Mutating a minibinder against the G domain of MnmE

The target is the TrmE-type G domain of the tRNA modification GTPase MnmE from Acholeplasma laidlawii.

Target sequence: GVKTVIVGRPNVGKSSLLNALLNEERAIVSDIAGTTRDTIDAFVNLDGVTLQLIDTAGIRDALDTIEKIGVDRSRKAIHEAELVLLVLDLSQKLTKEDEMLLTLTEHKNRIIIGNKKDLPSYLEIDTNVQISTLEKEGLSVLESEILKTLK

Starting binder sequence: NRLIEELLEVVRQQQENMEKYDEKQSKYDKEKRKAKKEGDDEKFEEAQRKTDEAQEKYDEKLKKLVREFKRLYAELQAEAAQ

Folding the sequences together gives this model.
């Protein structure tokens, strides 16, 4: 499947997006116990295209945040990913952490996802897809955008 | 060993920073949504100001922790190379 990672600063809704993707279709979670770190991969089938969601255990990891932003070396998950889902908060202006993640992923195959579309928009850049995980809006559009990007 | 303990403390401080930030932002998101539903522009702007303030505090702390982490990590690498 297509190795896919979800990235974004805290409170943009990464966990909510992960859960939404896991509930959409025939998601399969595999646990790779006994490696150097506990990594849980999930497989999501979107209209015949299988995404392998990697590094799901690291979404709320404080060390991961520091390493992605502060260490010269990129996180291994971003380097291994064939698709990056970068989540931003539509209701806020770009933060320094957002800017660093945009730079870190600029040469990857990525989809910029604006979450919290149910609130007034203050984000200064365009996003590929606008969603609200709280209101369960825009997930079908996200699926279409993923399929377009991979074709 | 001392450098490893200091690195772990930086990570713990960032975990605390993330938790405080997440709690405040969730609270202010709820306040913004309630103000929008009620059409109360003053309450909305107040929640937005609190959102901005919490963001600034989080960013400032993260910047300090990243700087400290980079310094400690570089020192650890230098010791391993000796």
């Amino acid at each position: 499947g297509v190795k896919t990672v979800i990235v974004g600063r805290p409170n943009v809704g990464k966990s909510s997006l992960l859960n939404a993707l896991l509930n959409e279709e025939r998601a399969i979670v595999s646990d790779i116990a006994g490696t150097t770190r506990d990594t849980i991969d999930a497989f999501v089938n979107l209209d015949g295209v299988t995404l392998q969601l990697i590094d799901t255990a690291g979404i709320r990891d404080a060390l991961d945040t520091i390493e992605k932003i502060g260490v010269d070396r990129s996180r291994k998950a971003i380097h291994e990913a064939e698709l990056v889902l970068l989540v931003l908060d539509l209701s806020q202006k770009l933060t320094k952490e957002d800017e660093m993640l945009l730079t870190l992923t600029e040469h990857k195959n990525r989809i910029i996802i604006g979450n919290k579309k149910d609130l007034p928009s203050y984000l200064e850049i365009d996003t590929n897809v606008q969603i609200s995980t709280l209101e369960k809006e825009g997930l079908s559009v996200l699926e279409s955008e993923i399929l377009k990007t991979l074709k | 060993n001392r450098l490893i303990e200091e690195l772990l403390e930086v990570v713990r401080q960032q975990q605390e920073n993330m938790e405080k930030y997440d709690e405040k932002q969730s609270k202010y998101d709820k306040e913004k949504r309630k103000a929008k539903k009620e059409g109360d522009d003053e309450k909305f702007e107040e929640a937005q100001r609190k959102t901005d303030e919490a963001q600034e505090k989080y960013d400032e702390k993260l910047k300090k922790l990243v700087r400290e982490f980079k310094r400690l990590y570089a020192e650890l690498q230098a010791e391993a190379a000796q």

All structures and binding effects described here are computational predictions, not laboratory measurements.

The D29E/F44I/L62E change is predicted to hurt binding severely. In the parent, the best design so far, D29 on helix 1 forms a salt bridge with target K116, while F44 and L62 on helix 2 rest against target P120 and T65. The mutant has no reliable pose, so the loss cannot be traced to the longer acid, the missing ring or the new charge.

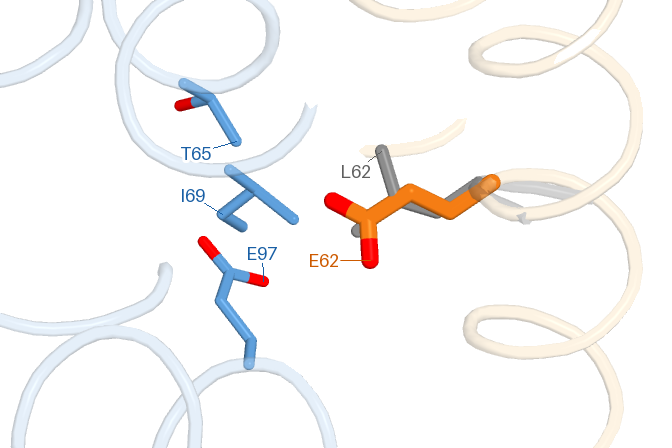
L62E, overlaid on the parent's pose near target T65, I69 and E97, with the old side chain gray, the new one orange and target residues blue. These views use one predicted model apiece and draw its polar contacts as dashes; the description keeps to bonds found in a majority of the models.

If S26T/K32R is engineered into helix 1, the target is expected to find the binder a tighter partner. S26 only grazes target N11, whereas T26 hydrogen-bonds to it. R32 keeps the lysine's contact with target L119 and adds a hydrogen bond to target S91, despite lying near the positive target K116. Binder D22 and Q55 also gain polar contacts, while Q25 loses one. The added bonds plausibly explain the gain, and this mutant becomes the parent.

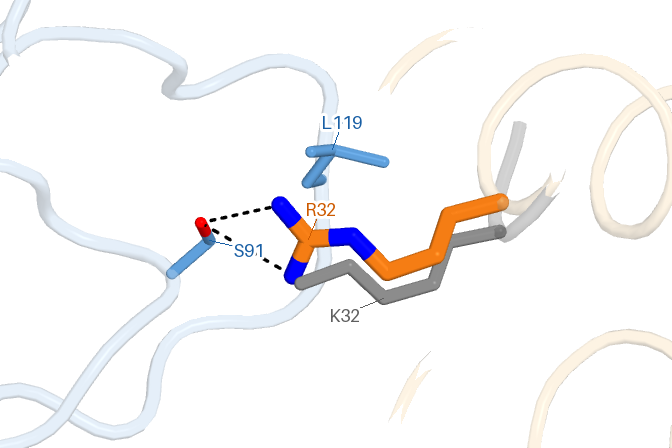
K32R beside target S91 and L119.

Bearing V11A/K70W, the binder is predicted to bind less strongly. A11 on helix 1 still touches target L63, and W70 on helix 2 adds target V71 to the lysine's contact with target G70. Binder D22, however, loses its salt bridge to target R60. That loss or the smaller nonpolar surface of alanine may outweigh the extra contact.

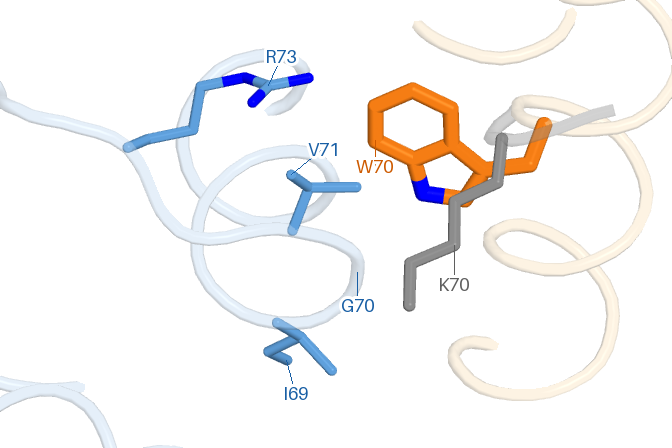
K70W near target I69, G70, V71 and R73.

Modelled binding deteriorates after L62F/F69Y. Position 62 moves from target T65 to target E97 and M100, and the ring at 69, now carrying a hydroxyl, trades target L63 and I66 for E67 and I69. Binder Q14 and V66 lose packing, and D22 loses its salt bridge. The contacts formed elsewhere apparently do not compensate, and the parent stays.

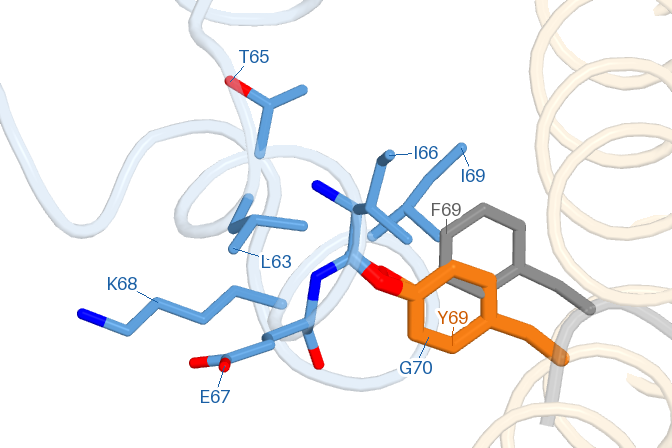
F69Y with target L63 and the stretch from T65 to G70.

For T26V/V66I, the computed verdict is a heavy loss. Valine has the shape of threonine but lacks the hydroxyl for a hydrogen bond to target N11. Isoleucine enlarges binder V66, which lies against target loop residues I69 and G70. Either could matter, but the mutant cannot be placed with confidence.

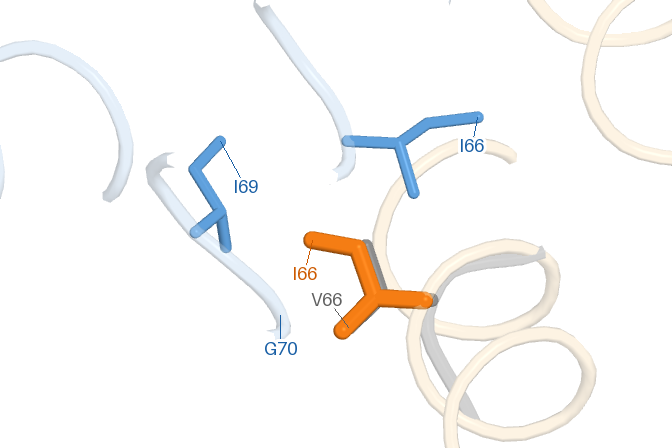
V66I, overlaid on the parent's pose near target I66, I69 and G70.

The Q55S/V66L mutant is predicted to hold the target less well than the parent does. Q55 hydrogen-bonds to target R9 and touches target T95, while the shorter serine bonds to target Q92 instead. Leucine at 66 leaves target I69 and G70 for V71. Binder Q25 and Q48 gain hydrogen bonds, but Q14 and M18 lose packing, which suggests an unfavorable shift of the binder.

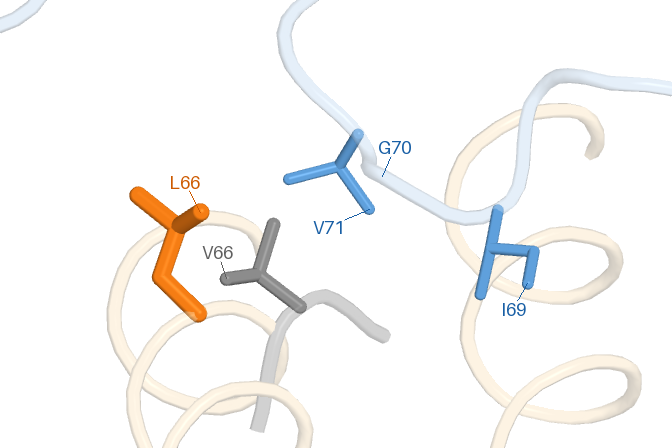
V66L near target I69, G70 and V71.

The D29Y/Y58S change is expected to weaken binding greatly. It removes the charge that pairs with target K116, along with a helix 2 tyrosine that rests on target P10 and hydrogen-bonds to target E97. Serine is probably too short to do both jobs. No dependable pose emerges to show which loss matters more.

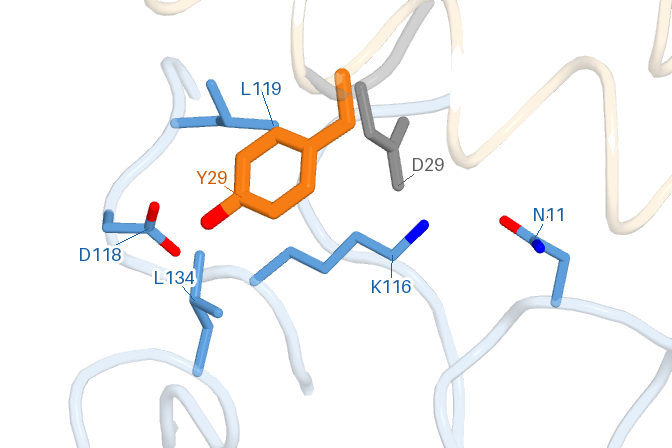
D29Y, overlaid on the parent's pose among target N11, K116, D118, L119 and L134.

With Y21L/F44H built in, the binder becomes a much looser partner in the prediction. Y21 on helix 1 hydrogen-bonds to target R9 and lies against target P10 and N11, and leucine cannot offer that side-chain bond. Histidine puts a smaller, more polar ring where F44 meets target P120. Aromatic rings often pack well on proline, so both mutations may cost something, though the mutant's placement is uncertain.

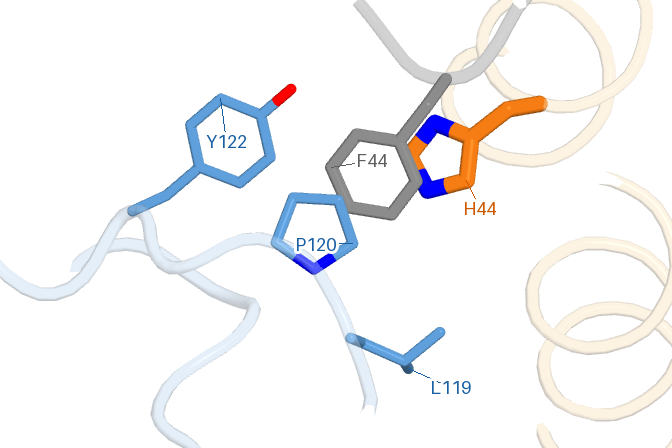
F44H near target L119, P120 and Y122.

Carrying L7M/E19D/R33Y on helix 1, the binder is predicted to bind far less strongly and has no trustworthy pose. Neither L7 nor E19 makes a steady contact in the parent. R33 forms a salt bridge with target D118 and lies along target L119 and L134. Its lost charge is the likeliest cause, although it is not tested alone.

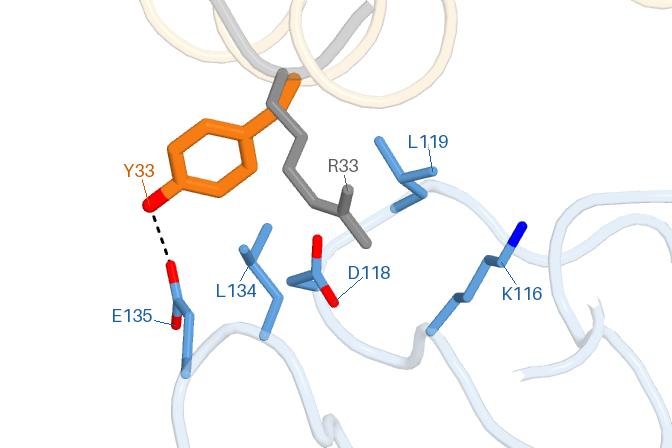
R33Y among target K116, D118, L119, L134 and E135.

Computed binding falls sharply after M18H/D22N. In the parent, M18 lies against target P10 and A62, and D22 bonds to target N11 and pairs with target R60. Histidine replaces a flexible nonpolar chain with a polar ring, and asparagine can hydrogen-bond but cannot form a salt bridge. The pose is too uncertain to separate these effects.

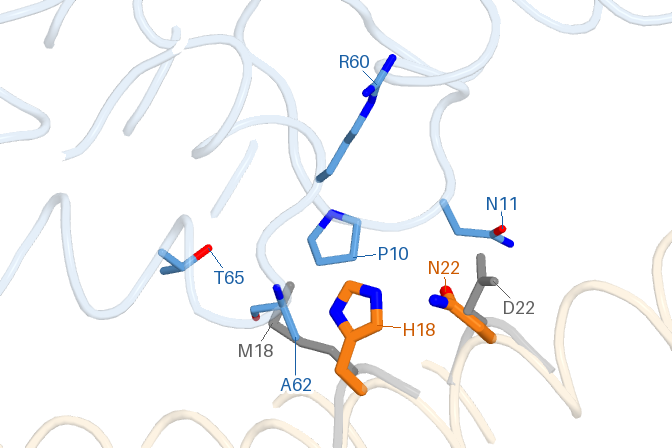
M18H and D22N near target P10, N11, R60, A62 and T65.

For L62F/K63L on helix 2, the predicted verdict is a gain. F62 leaves target T65 for I69 and E97. Binder K63 had no steady contact, but leucine there packs against target K96, presumably along its hydrocarbon stem and without charge repulsion. T26 loses its bond to target N11, so that bond appears dispensable. L62F also occurred in a weaker mutant, so its companion mutation seems to matter. This mutant is the new parent.

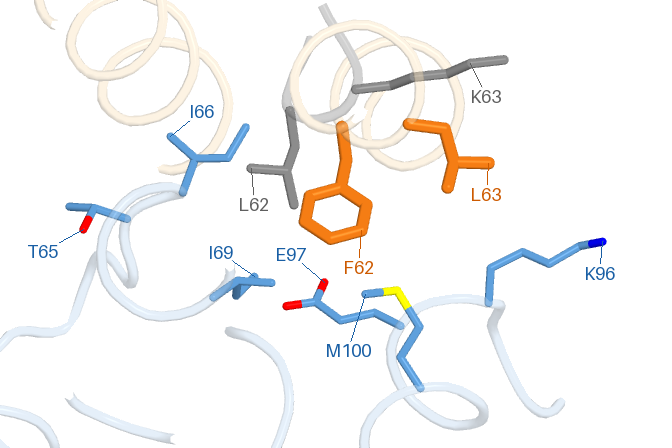
L62F and K63L with target T65, I66, I69, K96, E97 and M100.

The Q14M/D22N/R33Y mutant is expected to hold the target far less well than the parent. It alters the glutamine touching target I66, neutralizes the acid bonded to target N11 and removes the salt bridge to target D118. No credible pose results. D22N and R33Y have now each appeared twice in large losses, which casts suspicion on both without isolating either.

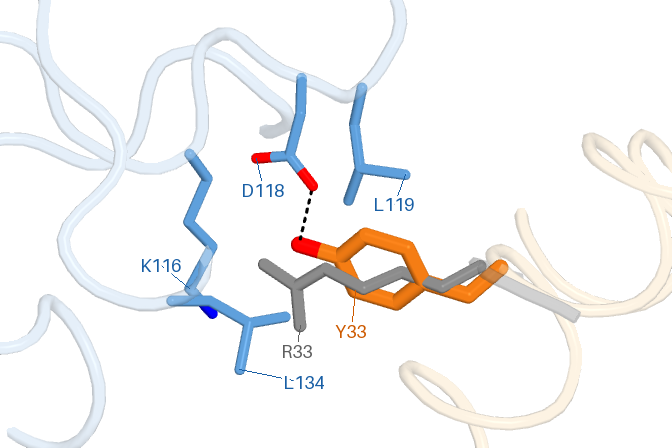
R33Y near target K116, D118, L119 and L134.

The M18E/Q55T change is predicted to help binding. E18 keeps the methionine's contact with target P10 and adds a salt bridge to target R73. T55 gives up target R9 and T95 to hydrogen-bond to target Q92, as serine did, and also packs against it. Binder Q48 gains a bond to the backbone of target S91, and Q14 moves from target I66 to I69. Both new side chains appear to suit their partners, and both are carried forward.

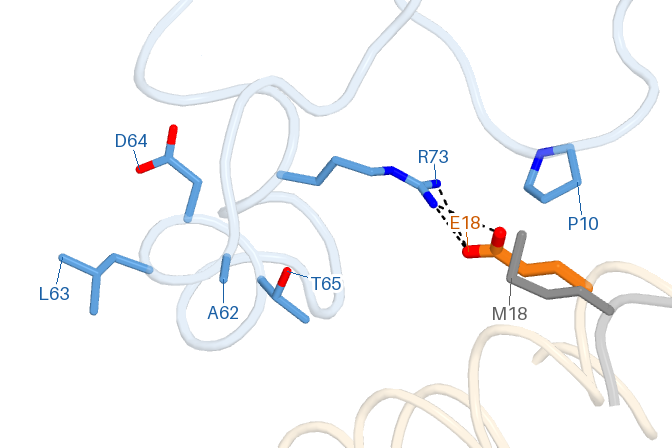
M18E with target P10, A62, L63, D64, T65 and R73.

If D22Y/F69L is introduced, the target is expected to find the binder a looser partner. Y22 touches target N11 but lacks the aspartate's hydrogen bond. Binder F69 spans target I66 and I69, while the smaller leucine reaches only I69. Binder Y58 gains packing and F62 loses some. The missing bond and reduced nonpolar cover are both plausible causes.

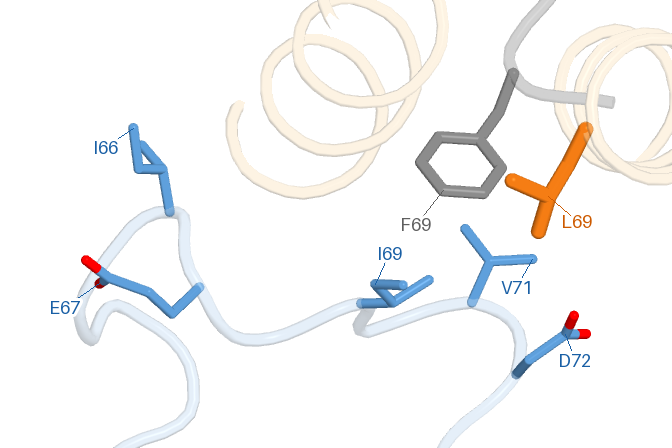
F69L near target I66, E67, I69, V71 and D72.

Bearing L7M/L63V/Y73E, the binder is predicted to bind more strongly. M7 and V63 keep their predecessors' contacts with target I66 and K96. On helix 2, Y73 only brushes target E67, whereas E73 forms a salt bridge with target K68. Binder V11 and V66 also settle against target I69, and Y58 against target E97. The new charge pair is an attractive explanation, but the three mutations are tested only together here, and all pass into the parent.

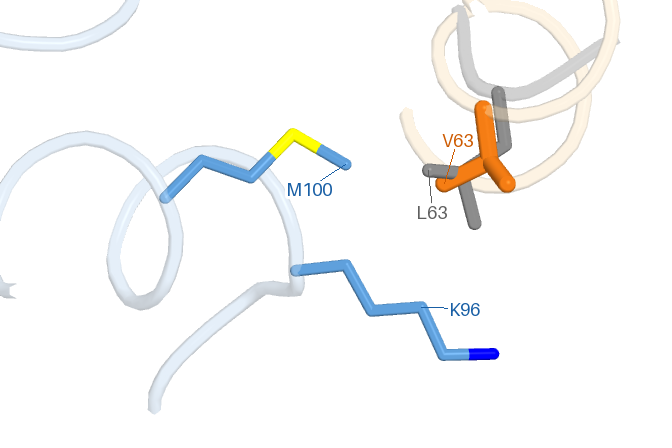
L63V beside target K96 and M100.

Modelled binding deteriorates greatly after D59H/F69Q on helix 2. Although close to the negative target E97, D59 hydrogen-bonds to the backbone of target K96 and E97 and touches T95. Histidine retains only packing on target K96. The polar Q69 keeps target I69 but loses I66 and K68. Binder M7, T55 and Y58 lose packing too, suggesting that the interface loosens beyond the mutated sites.

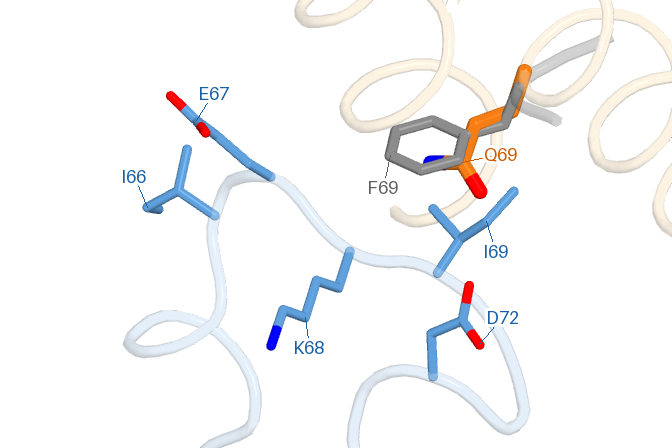
F69Q near target I66, E67, K68, I69 and D72.

For Q15H/V66M, the computed verdict is neutral, and the parent is kept. Binder position 15 makes no steady contact with either side chain. M66 keeps target I69 and adds G70, and binder K70 gains a salt bridge to target D72, without evident benefit. Position 66 can thus accept a larger residue, perhaps because methionine is flexible.

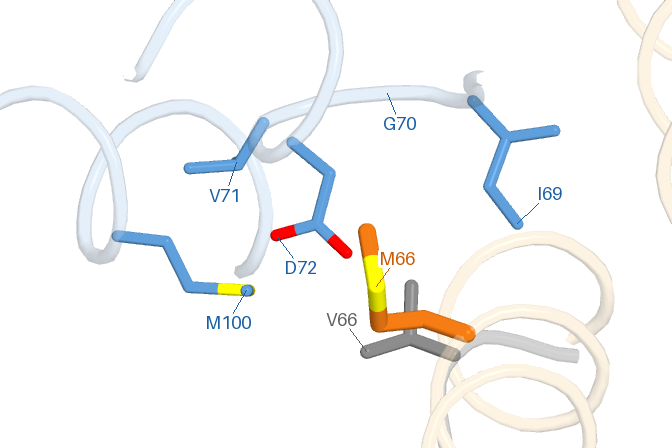
V66M with target I69, G70, V71, D72 and M100.

The L8I/R32H mutant is predicted to hold the target far less well than the parent. L8 on helix 1 packs against target I66, but isoleucine only skims target T65 and I66. The shorter H32 loses the hydrogen bond to target S91 and scarcely reaches target L119. Binder V11, D22 and Y58 also lose contacts. Reach appears to matter at both mutated sites.

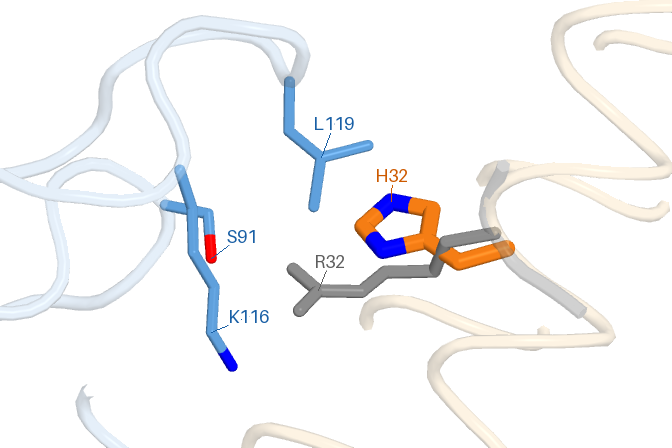
R32H near target S91, K116 and L119.

The best design overall carries L7M/M18E/S26T/K32R/Q55T/L62F/K63V/Y73E. It has a confidently modelled interface and is predicted to bind far better than the starting binder.

Final binder sequence: NRLIEEMLEVVRQQQENEEKYDEKQTKYDKERRKAKKEGDDEKFEEAQRKTDEATEKYDEKFVKLVREFKRLEAELQAEAAQ

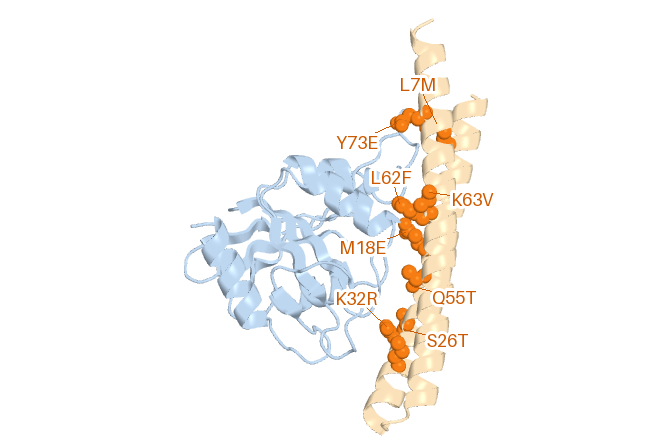
The final complex, with the target pale blue, the binder pale orange and side chains that differ from the start as orange spheres.

The predictions favor a binder that covers the target loop around I66 and I69 with nonpolar side chains, supplied here by I4, M7, L8, V11, V66 and F69. Phenylalanine is preferred at 69, where mutants with tyrosine, leucine or glutamine all fare worse. Nearby, binder F62 meets target G70, E97 and M100, and a small nonpolar residue at 63 meets target K96. Binder Y21 and Y58 both rest on target P10 while hydrogen-bonding to target R9 and E97, respectively, and F44 covers target P120.

Around this packing, the predictions favor matched charges: acids at binder 18, 29 and 73 for target R73, K116 and K68, and arginine at 33 for target D118. Hydrogen bonds come from binder R32 and Q48 to target S91, D22 to target N11, T55 to target Q92, and D59 to the backbone of target K96 and E97.

The models disfavor mutants that remove the charges at binder 22, 29, 33 or 59, shorten R32, or replace the rings at 21, 44, 58 and 69. They also suggest that extra bulk or an added contact is not enough by itself. Because every mutant combines mutations, these preferences are inferences about the individual positions.